Fitting a minibinder to a death-on-curing protein

A surface that mixes oily and charged side chains asks a binder to bury hydrocarbon without stranding a charge away from water. This site on a DOC (death-on-curing) family protein from Campylobacterales posed that problem, with isoleucines and a tyrosine lying among glutamates, a histidine and lysines. All structures and binding outcomes here were computed by a model, not measured in a laboratory.

The target sequence was: MFYLDLQTAVEIHDEILEITQGLRGYNCTSLGYLQSALNNIQNDIYYPAFESKLAHLVFSCVKFHPFVDGNKRTAVYLAIHFLKLNDKPISADCEKFFEPLVLDIATDKINKKQLEIILAEYLQKLD

The starting binder, 64 residues long, was: MLEEFRRIVRRLLAEVRLPGFRFYLMIIGRRVEKRLERGEQVPEELERLLAALEGVVEDERRSQ

Co-folded model of the target and the binder:
Amino acid sequence: MFYLDLQTAVEIHDEILEITQGLRGYNCTSLGYLQSALNNIQNDIYYPAFESKLAHLVFSCVKFHPFVDGNKRTAVYLAIHFLKLNDKPISADCEKFFEPLVLDIATDKINKKQLEIILAEYLQKLD
Amino acid sequence: MLEEFRRIVRRLLAEVRLPGFRFYLMIIGRRVEKRLERGEQVPEELERLLAALEGVVEDERRSQ
């Protein structure tokens, strides 16, 4: 199992904003919460399944708002990055799978438990 | 090693036809370029990622 660290998450965010000409910037407290999430998903006692780890990562990036701009988009590409680091399958249009999902998280239409179920089904169907 | 990673990313960008995945490859390529400019090592994370991405491109080519 391969994990990303906070520096990697920030680098991915920064590149997204450079490409899209958005505003970079971080909330130090919320960035600390993202750091904790990245550490906590490494604990198999609390996050035993890959989809549980992935759900917590994505949910945390969206809900904690560690960045001034691009939190939802960053969450999408962190998810893709974590999947590919671990040789997980992805669909041909994975961006279109994750984009409405991160919006639903941001608008409280789904909670983290519901997100885990959705991600488990996504991975199962692609196996 | 350093120029090899740059060449791999450029090849992958030329061969991938998935818009969302292409943007992801741009992100990775920019991270690689910046580490090379700083004289830094390419981390094991990026090495593994490039190997995984070559597999994705190969699968896409076969399904075409």

The binder's second helix supplied most of the starting interface. Its Phe21, Phe23, Tyr24 and Ile27 met largely nonpolar surface, while Arg30, Arg31, Lys34 and Arg35 paired with target glutamates.

The first design put lysine in place of the binder's Phe23 and ranked far lower than the start. The phenylalanine had rested against the target's Ile16, Ile19, Thr20 and Tyr77. With lysine, the model could not place the binder reliably, probably because a charge is costly to bury among such neighbors.

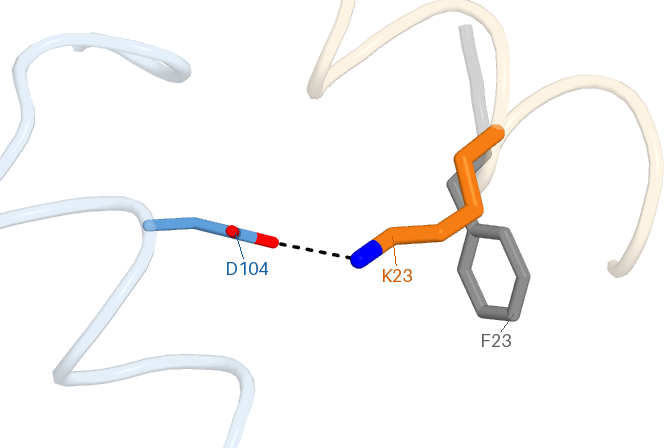
Lysine in place of Phe23 is shown with target Asp104 and the old binder laid onto the new pose, with the old side chain gray, the new one orange and the target residue blue. The close-ups each come from a single predicted structure, whose polar contacts are dashed; only those that persist from model to model count as bonds in the text.

Tyrosine in place of Phe23 also greatly reduced predicted binding. The ring was preserved, yet no dependable complex emerged, suggesting that the patch around the target's Ile16 and Ile19 could not accommodate an added hydroxyl.

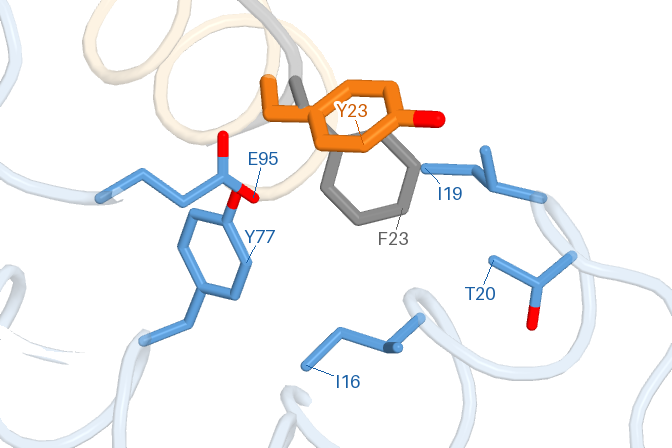
Tyrosine in place of Phe23 is shown with target Ile16, Ile19, Thr20, Tyr77 and Glu95.

With glutamate in place of Phe23, the binder was far less likely to bind, by the model. Its position became uncertain, and a negative charge seemed no better than a positive one at replacing the ring's nonpolar contacts.

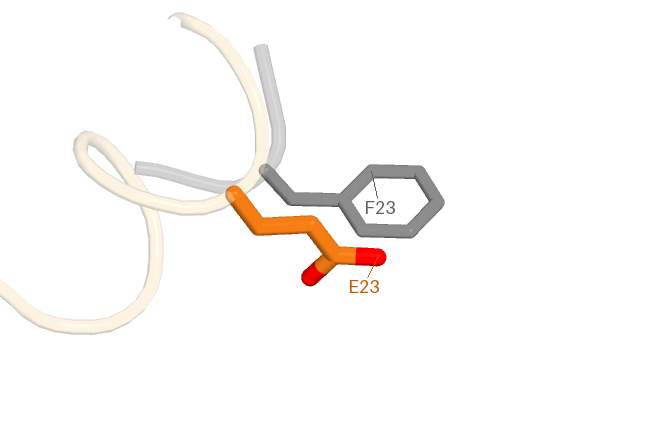
Glutamate in place of Phe23 is shown with the old binder overlaid on the new pose.

Isoleucine in place of Phe23, phenylalanine in place of Tyr24 and alanine in place of Arg35 were together predicted to be very damaging. Tyr24 had hydrogen-bonded to the target's His81, and Arg35 had formed a salt bridge with its Glu11. The groups responsible were gone and position 23 had changed shape, so the unresolved complex had several possible causes.

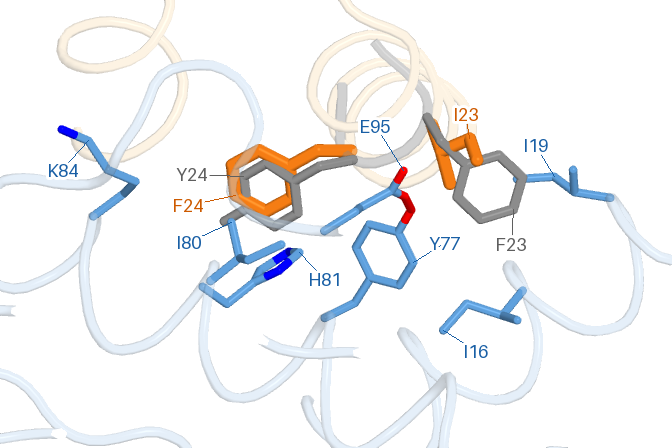
Isoleucine and phenylalanine in place of Phe23 and Tyr24 appear with target Ile16, Ile19, Tyr77 and His81.

On the binder's third helix, tyrosine in place of Leu49 left predicted binding about unchanged. Leucine had touched the target's His81 and Lys84, whereas tyrosine found no lasting partner. The binder's Glu45 and Arg48 also lost contacts, but its Gly20 backbone gained a hydrogen bond to target Glu95, and Phe21 reached target Ser91 and Ala92. These shifts may have cancelled out, and the replacement was not kept.

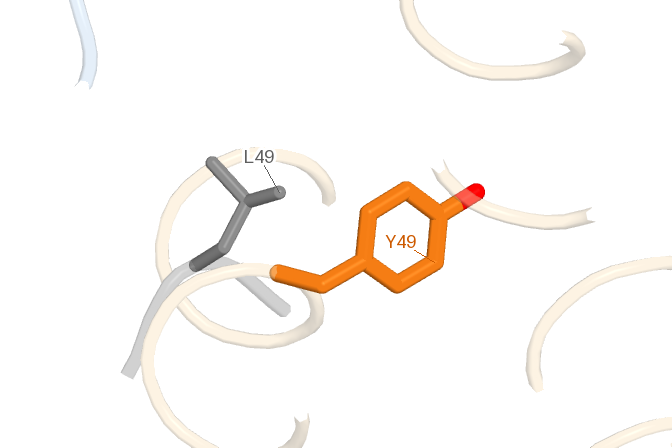
Tyrosine in place of Leu49 is shown with the old binder overlaid on the new pose.

Asparagine in place of Ile28, on the second helix, was computed to be highly unfavorable. Isoleucine had only grazed the target's His81, so its contacts did not explain why the binder lost a clear placement. Asparagine is polar and a poor helix former, and may have unsettled the binder itself.

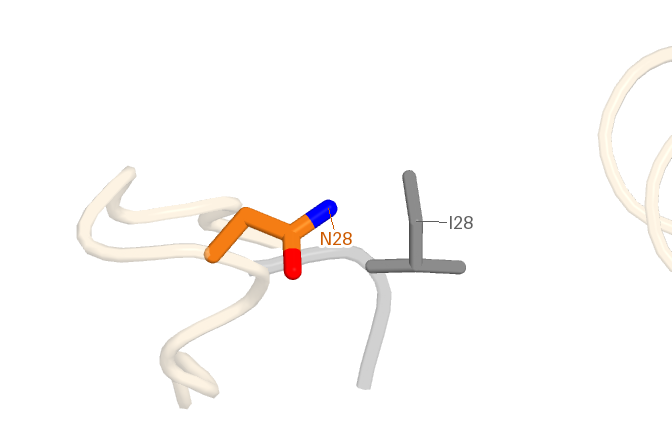
Asparagine in place of Ile28 is shown with the old binder overlaid on the new pose.

Glycine in place of Ile27 ranked far lower. Isoleucine had nestled against the target's Ile12, Ile16 and Tyr77, and without it the model found no convincing arrangement. Having no side chain, glycine probably left a gap and loosened the helix.

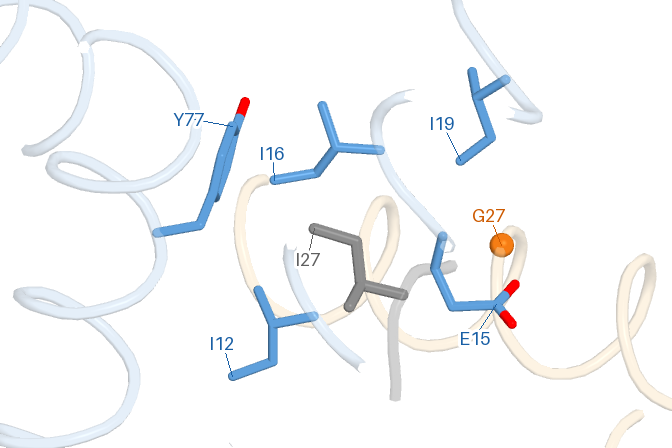
Glycine in place of Ile27 appears with target Ile12, Glu15, Ile16, Ile19 and Tyr77.

The next design combined threonine in place of Tyr24, asparagine in place of Arg30 and histidine in place of Lys34, and predicted binding was sharply reduced. Tyr24 had lain against the target's Tyr77, Ile80 and His81, while both basic residues had paired with its Glu15 and Glu18. Losing the ring, the charges or both could explain why no reliable complex appeared.

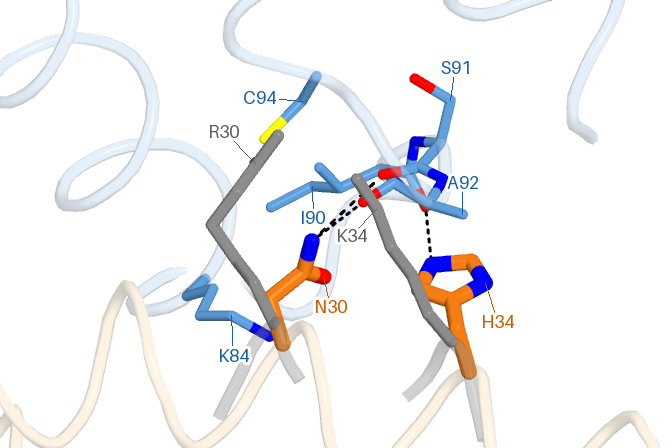
Asparagine and histidine in place of Arg30 and Lys34 appear with target Lys84, Ile90 and Cys94, the old binder overlaid.

Arginine in place of Phe23 made the binder much less likely to bind, by the model, and left its placement in doubt. Although arginine has a flat end that can stack on rings, its charge presumably suited the target's isoleucines no better than lysine's had.

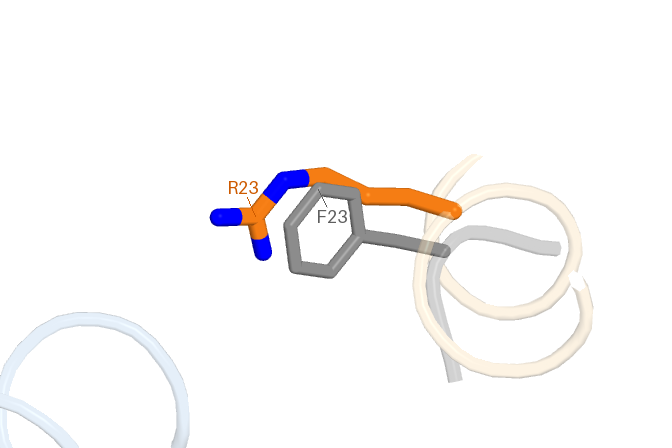
Arginine in place of Phe23 is shown with the old binder overlaid on the new pose.

Glutamine in place of Leu49 was predicted to be tolerated, ranking about level with the start. It kept leucine's contacts with the target's His81 and Lys84, reached its Leu85, and hydrogen-bonded to the side chain and backbone of His81. Those bonds may only have repaid the cost of taking an amide out of water. The start remained the best design so far.

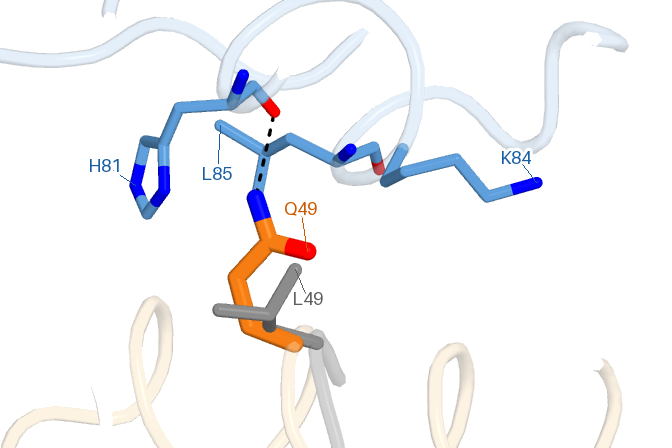
Glutamine in place of Leu49 appears with target His81, Lys84 and Leu85.

Tyrosine in place of Arg30 was computed to be strongly unfavorable. Arginine had lain along the target's Glu15 and Ile19 while forming salt bridges with its Glu15 and Glu18. A neutral ring could not supply that pairing, which may be why the model settled on no clear complex.

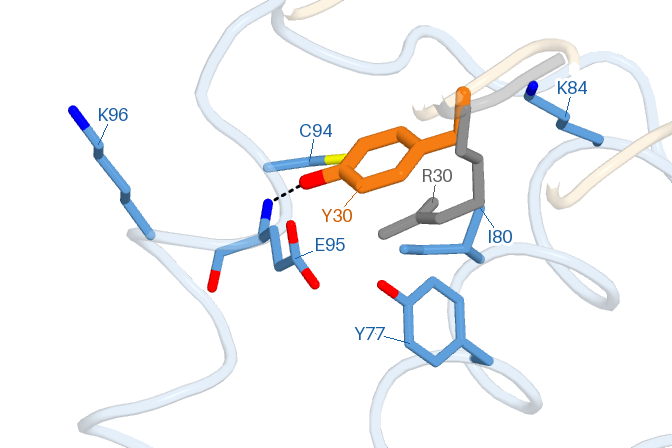
Tyrosine in place of Arg30 appears with target Tyr77, Ile80, Lys84 and Glu95, the old binder overlaid.

Methionine in place of Arg30 ranked far lower too, again without a trustworthy placement. Methionine resembles arginine's long, flexible stem but lacks its charged tip. Together with the tyrosine result, this suggested that the salt bridges mattered.

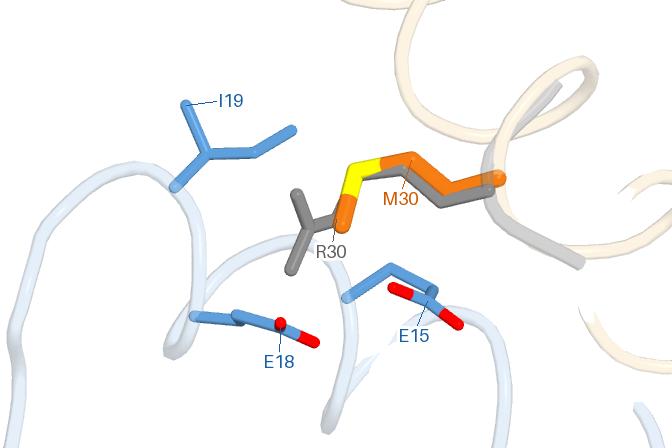
Methionine in place of Arg30 appears with target Glu15, Glu18 and Ile19.

Tyrosine in place of Phe21, tyrosine in place of Met26 and methionine in place of Ile27 greatly reduced predicted binding. On the target, Phe21 had touched Lys84 and Ile90, Met26 had touched Ile19, and Ile27 had met Ile12, Ile16 and Tyr77. The new shapes may have fitted poorly, but the complex was too uncertain to read, and no single replacement could be blamed.

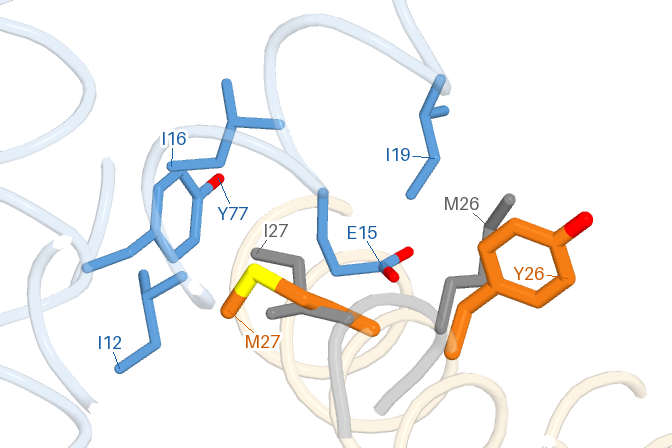
Methionine in place of Ile27 and tyrosine in place of Met26 appear with target Ile12, Ile16, Ile19 and Tyr77.

Glutamate in place of Met26, valine in place of Arg31 and leucine in place of Glu37 improved predicted binding. Glutamate kept the contact with the target's Ile19. Valine traded a salt bridge with target Glu11 for packing against that residue and Ile12, while position 37 stayed out of steady contact.

Elsewhere, the binder's Ile28 settled against target Ile12 and His81, and Phe21 reached target Cys94, although Phe23, Glu45 and Leu49 each lost an interaction. Closer nonpolar packing around Ile12 was a plausible cause, but no replacement was tested alone. All three were carried forward in the new best design so far.

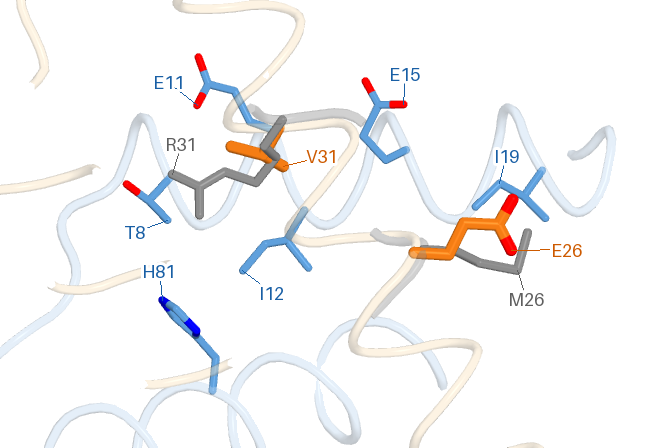
Valine in place of Arg31 and glutamate in place of Met26 appear with target Glu11, Ile12, Glu15 and Ile19.

Added to that design, methionine in place of Gln41 ranked far higher and was kept. Neither side chain at this binder loop position made lasting contact with the target, though the binder's Asp59 newly touched target Pro89. The contacts did not explain so large a gain. Methionine might have helped set the binder's helices against each other.

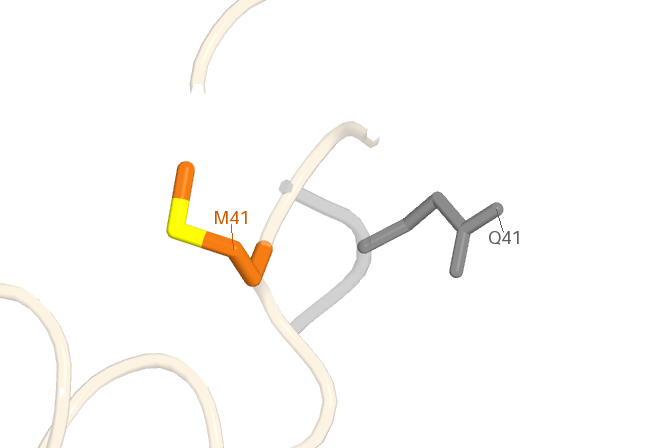
Methionine in place of Gln41 is shown in close-up.

Asparagine in place of Gly20, tyrosine in place of Ile27 and threonine in place of Val31 were predicted to be very damaging to the best design so far. Gly20 had just brushed the target's Tyr77 and Glu95, while Ile27 and Val31 had both pressed on its Ile12. Added bulk at 20 or 27, or a hydroxyl at 31, could explain why the binder no longer had a definite placement. None was kept.

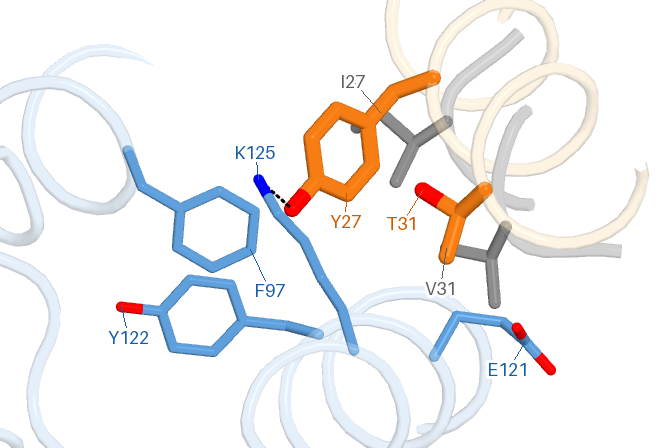
Tyrosine and threonine in place of Ile27 and Val31 appear with target Phe97, Glu121, Tyr122 and Lys125, the old binder overlaid.

Glutamine in place of Glu26, leucine in place of Ile28 and leucine in place of Asp59 left predicted binding essentially unchanged. Glutamine only skimmed the target's Ile19, and Leu28 preserved the contacts with its Ile12 and His81. Leu59 gave up a salt bridge to target Lys84 and a hydrogen bond to the Ile90 backbone, but lay against both residues, perhaps compensating. These replacements were not carried forward.

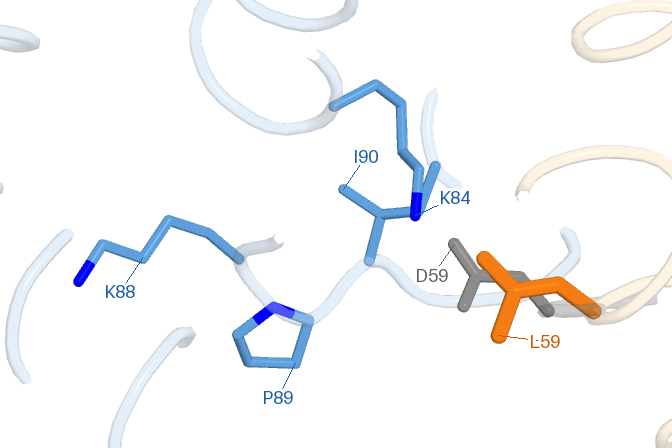
Leucine in place of Asp59 appears with target Lys84, Lys88, Pro89 and Ile90.

The best design overall therefore carried glutamate in place of Met26, valine in place of Arg31, leucine in place of Glu37 and methionine in place of Gln41. It ranked far higher than the start, and its interface was predicted with confidence.

Its sequence was: MLEEFRRIVRRLLAEVRLPGFRFYLEIIGRVVEKRLLRGEMVPEELERLLAALEGVVEDERRSQ

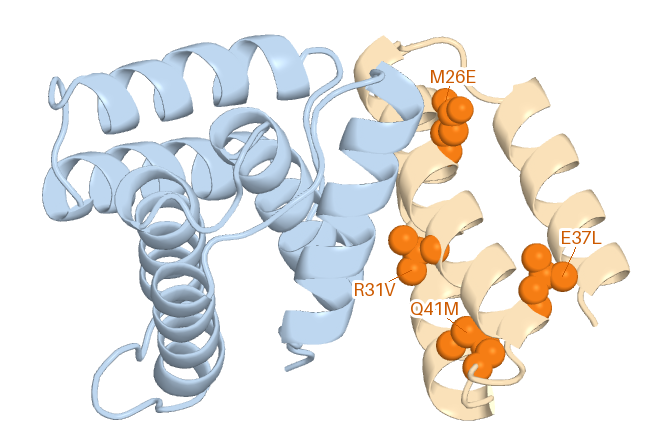
The final complex is shown with the target pale blue, the binder pale orange and the side chains that differ from the start as orange spheres.

For this target, the predictions favored a closely fitted nonpolar center, with binder Phe23 and Ile27 against target Ile16 and Tyr77, and isoleucine or leucine at binder position 28. Beside it they favored Arg30, paired with target Glu15 and Glu18. The binder's aromatic Phe21 and Tyr24 and basic Lys34 and Arg35 extended this pattern, though they were changed only in combinations. The model also preferred Met41 in the binder's loop and, as a set, Glu26, Val31 and Leu37, while positions 49 and 59 accepted different chemistry without gain. The choices to avoid, by these predictions, were a charge or hydroxyl at 23, glycine at 27, asparagine at 28 and a neutral side chain at 30.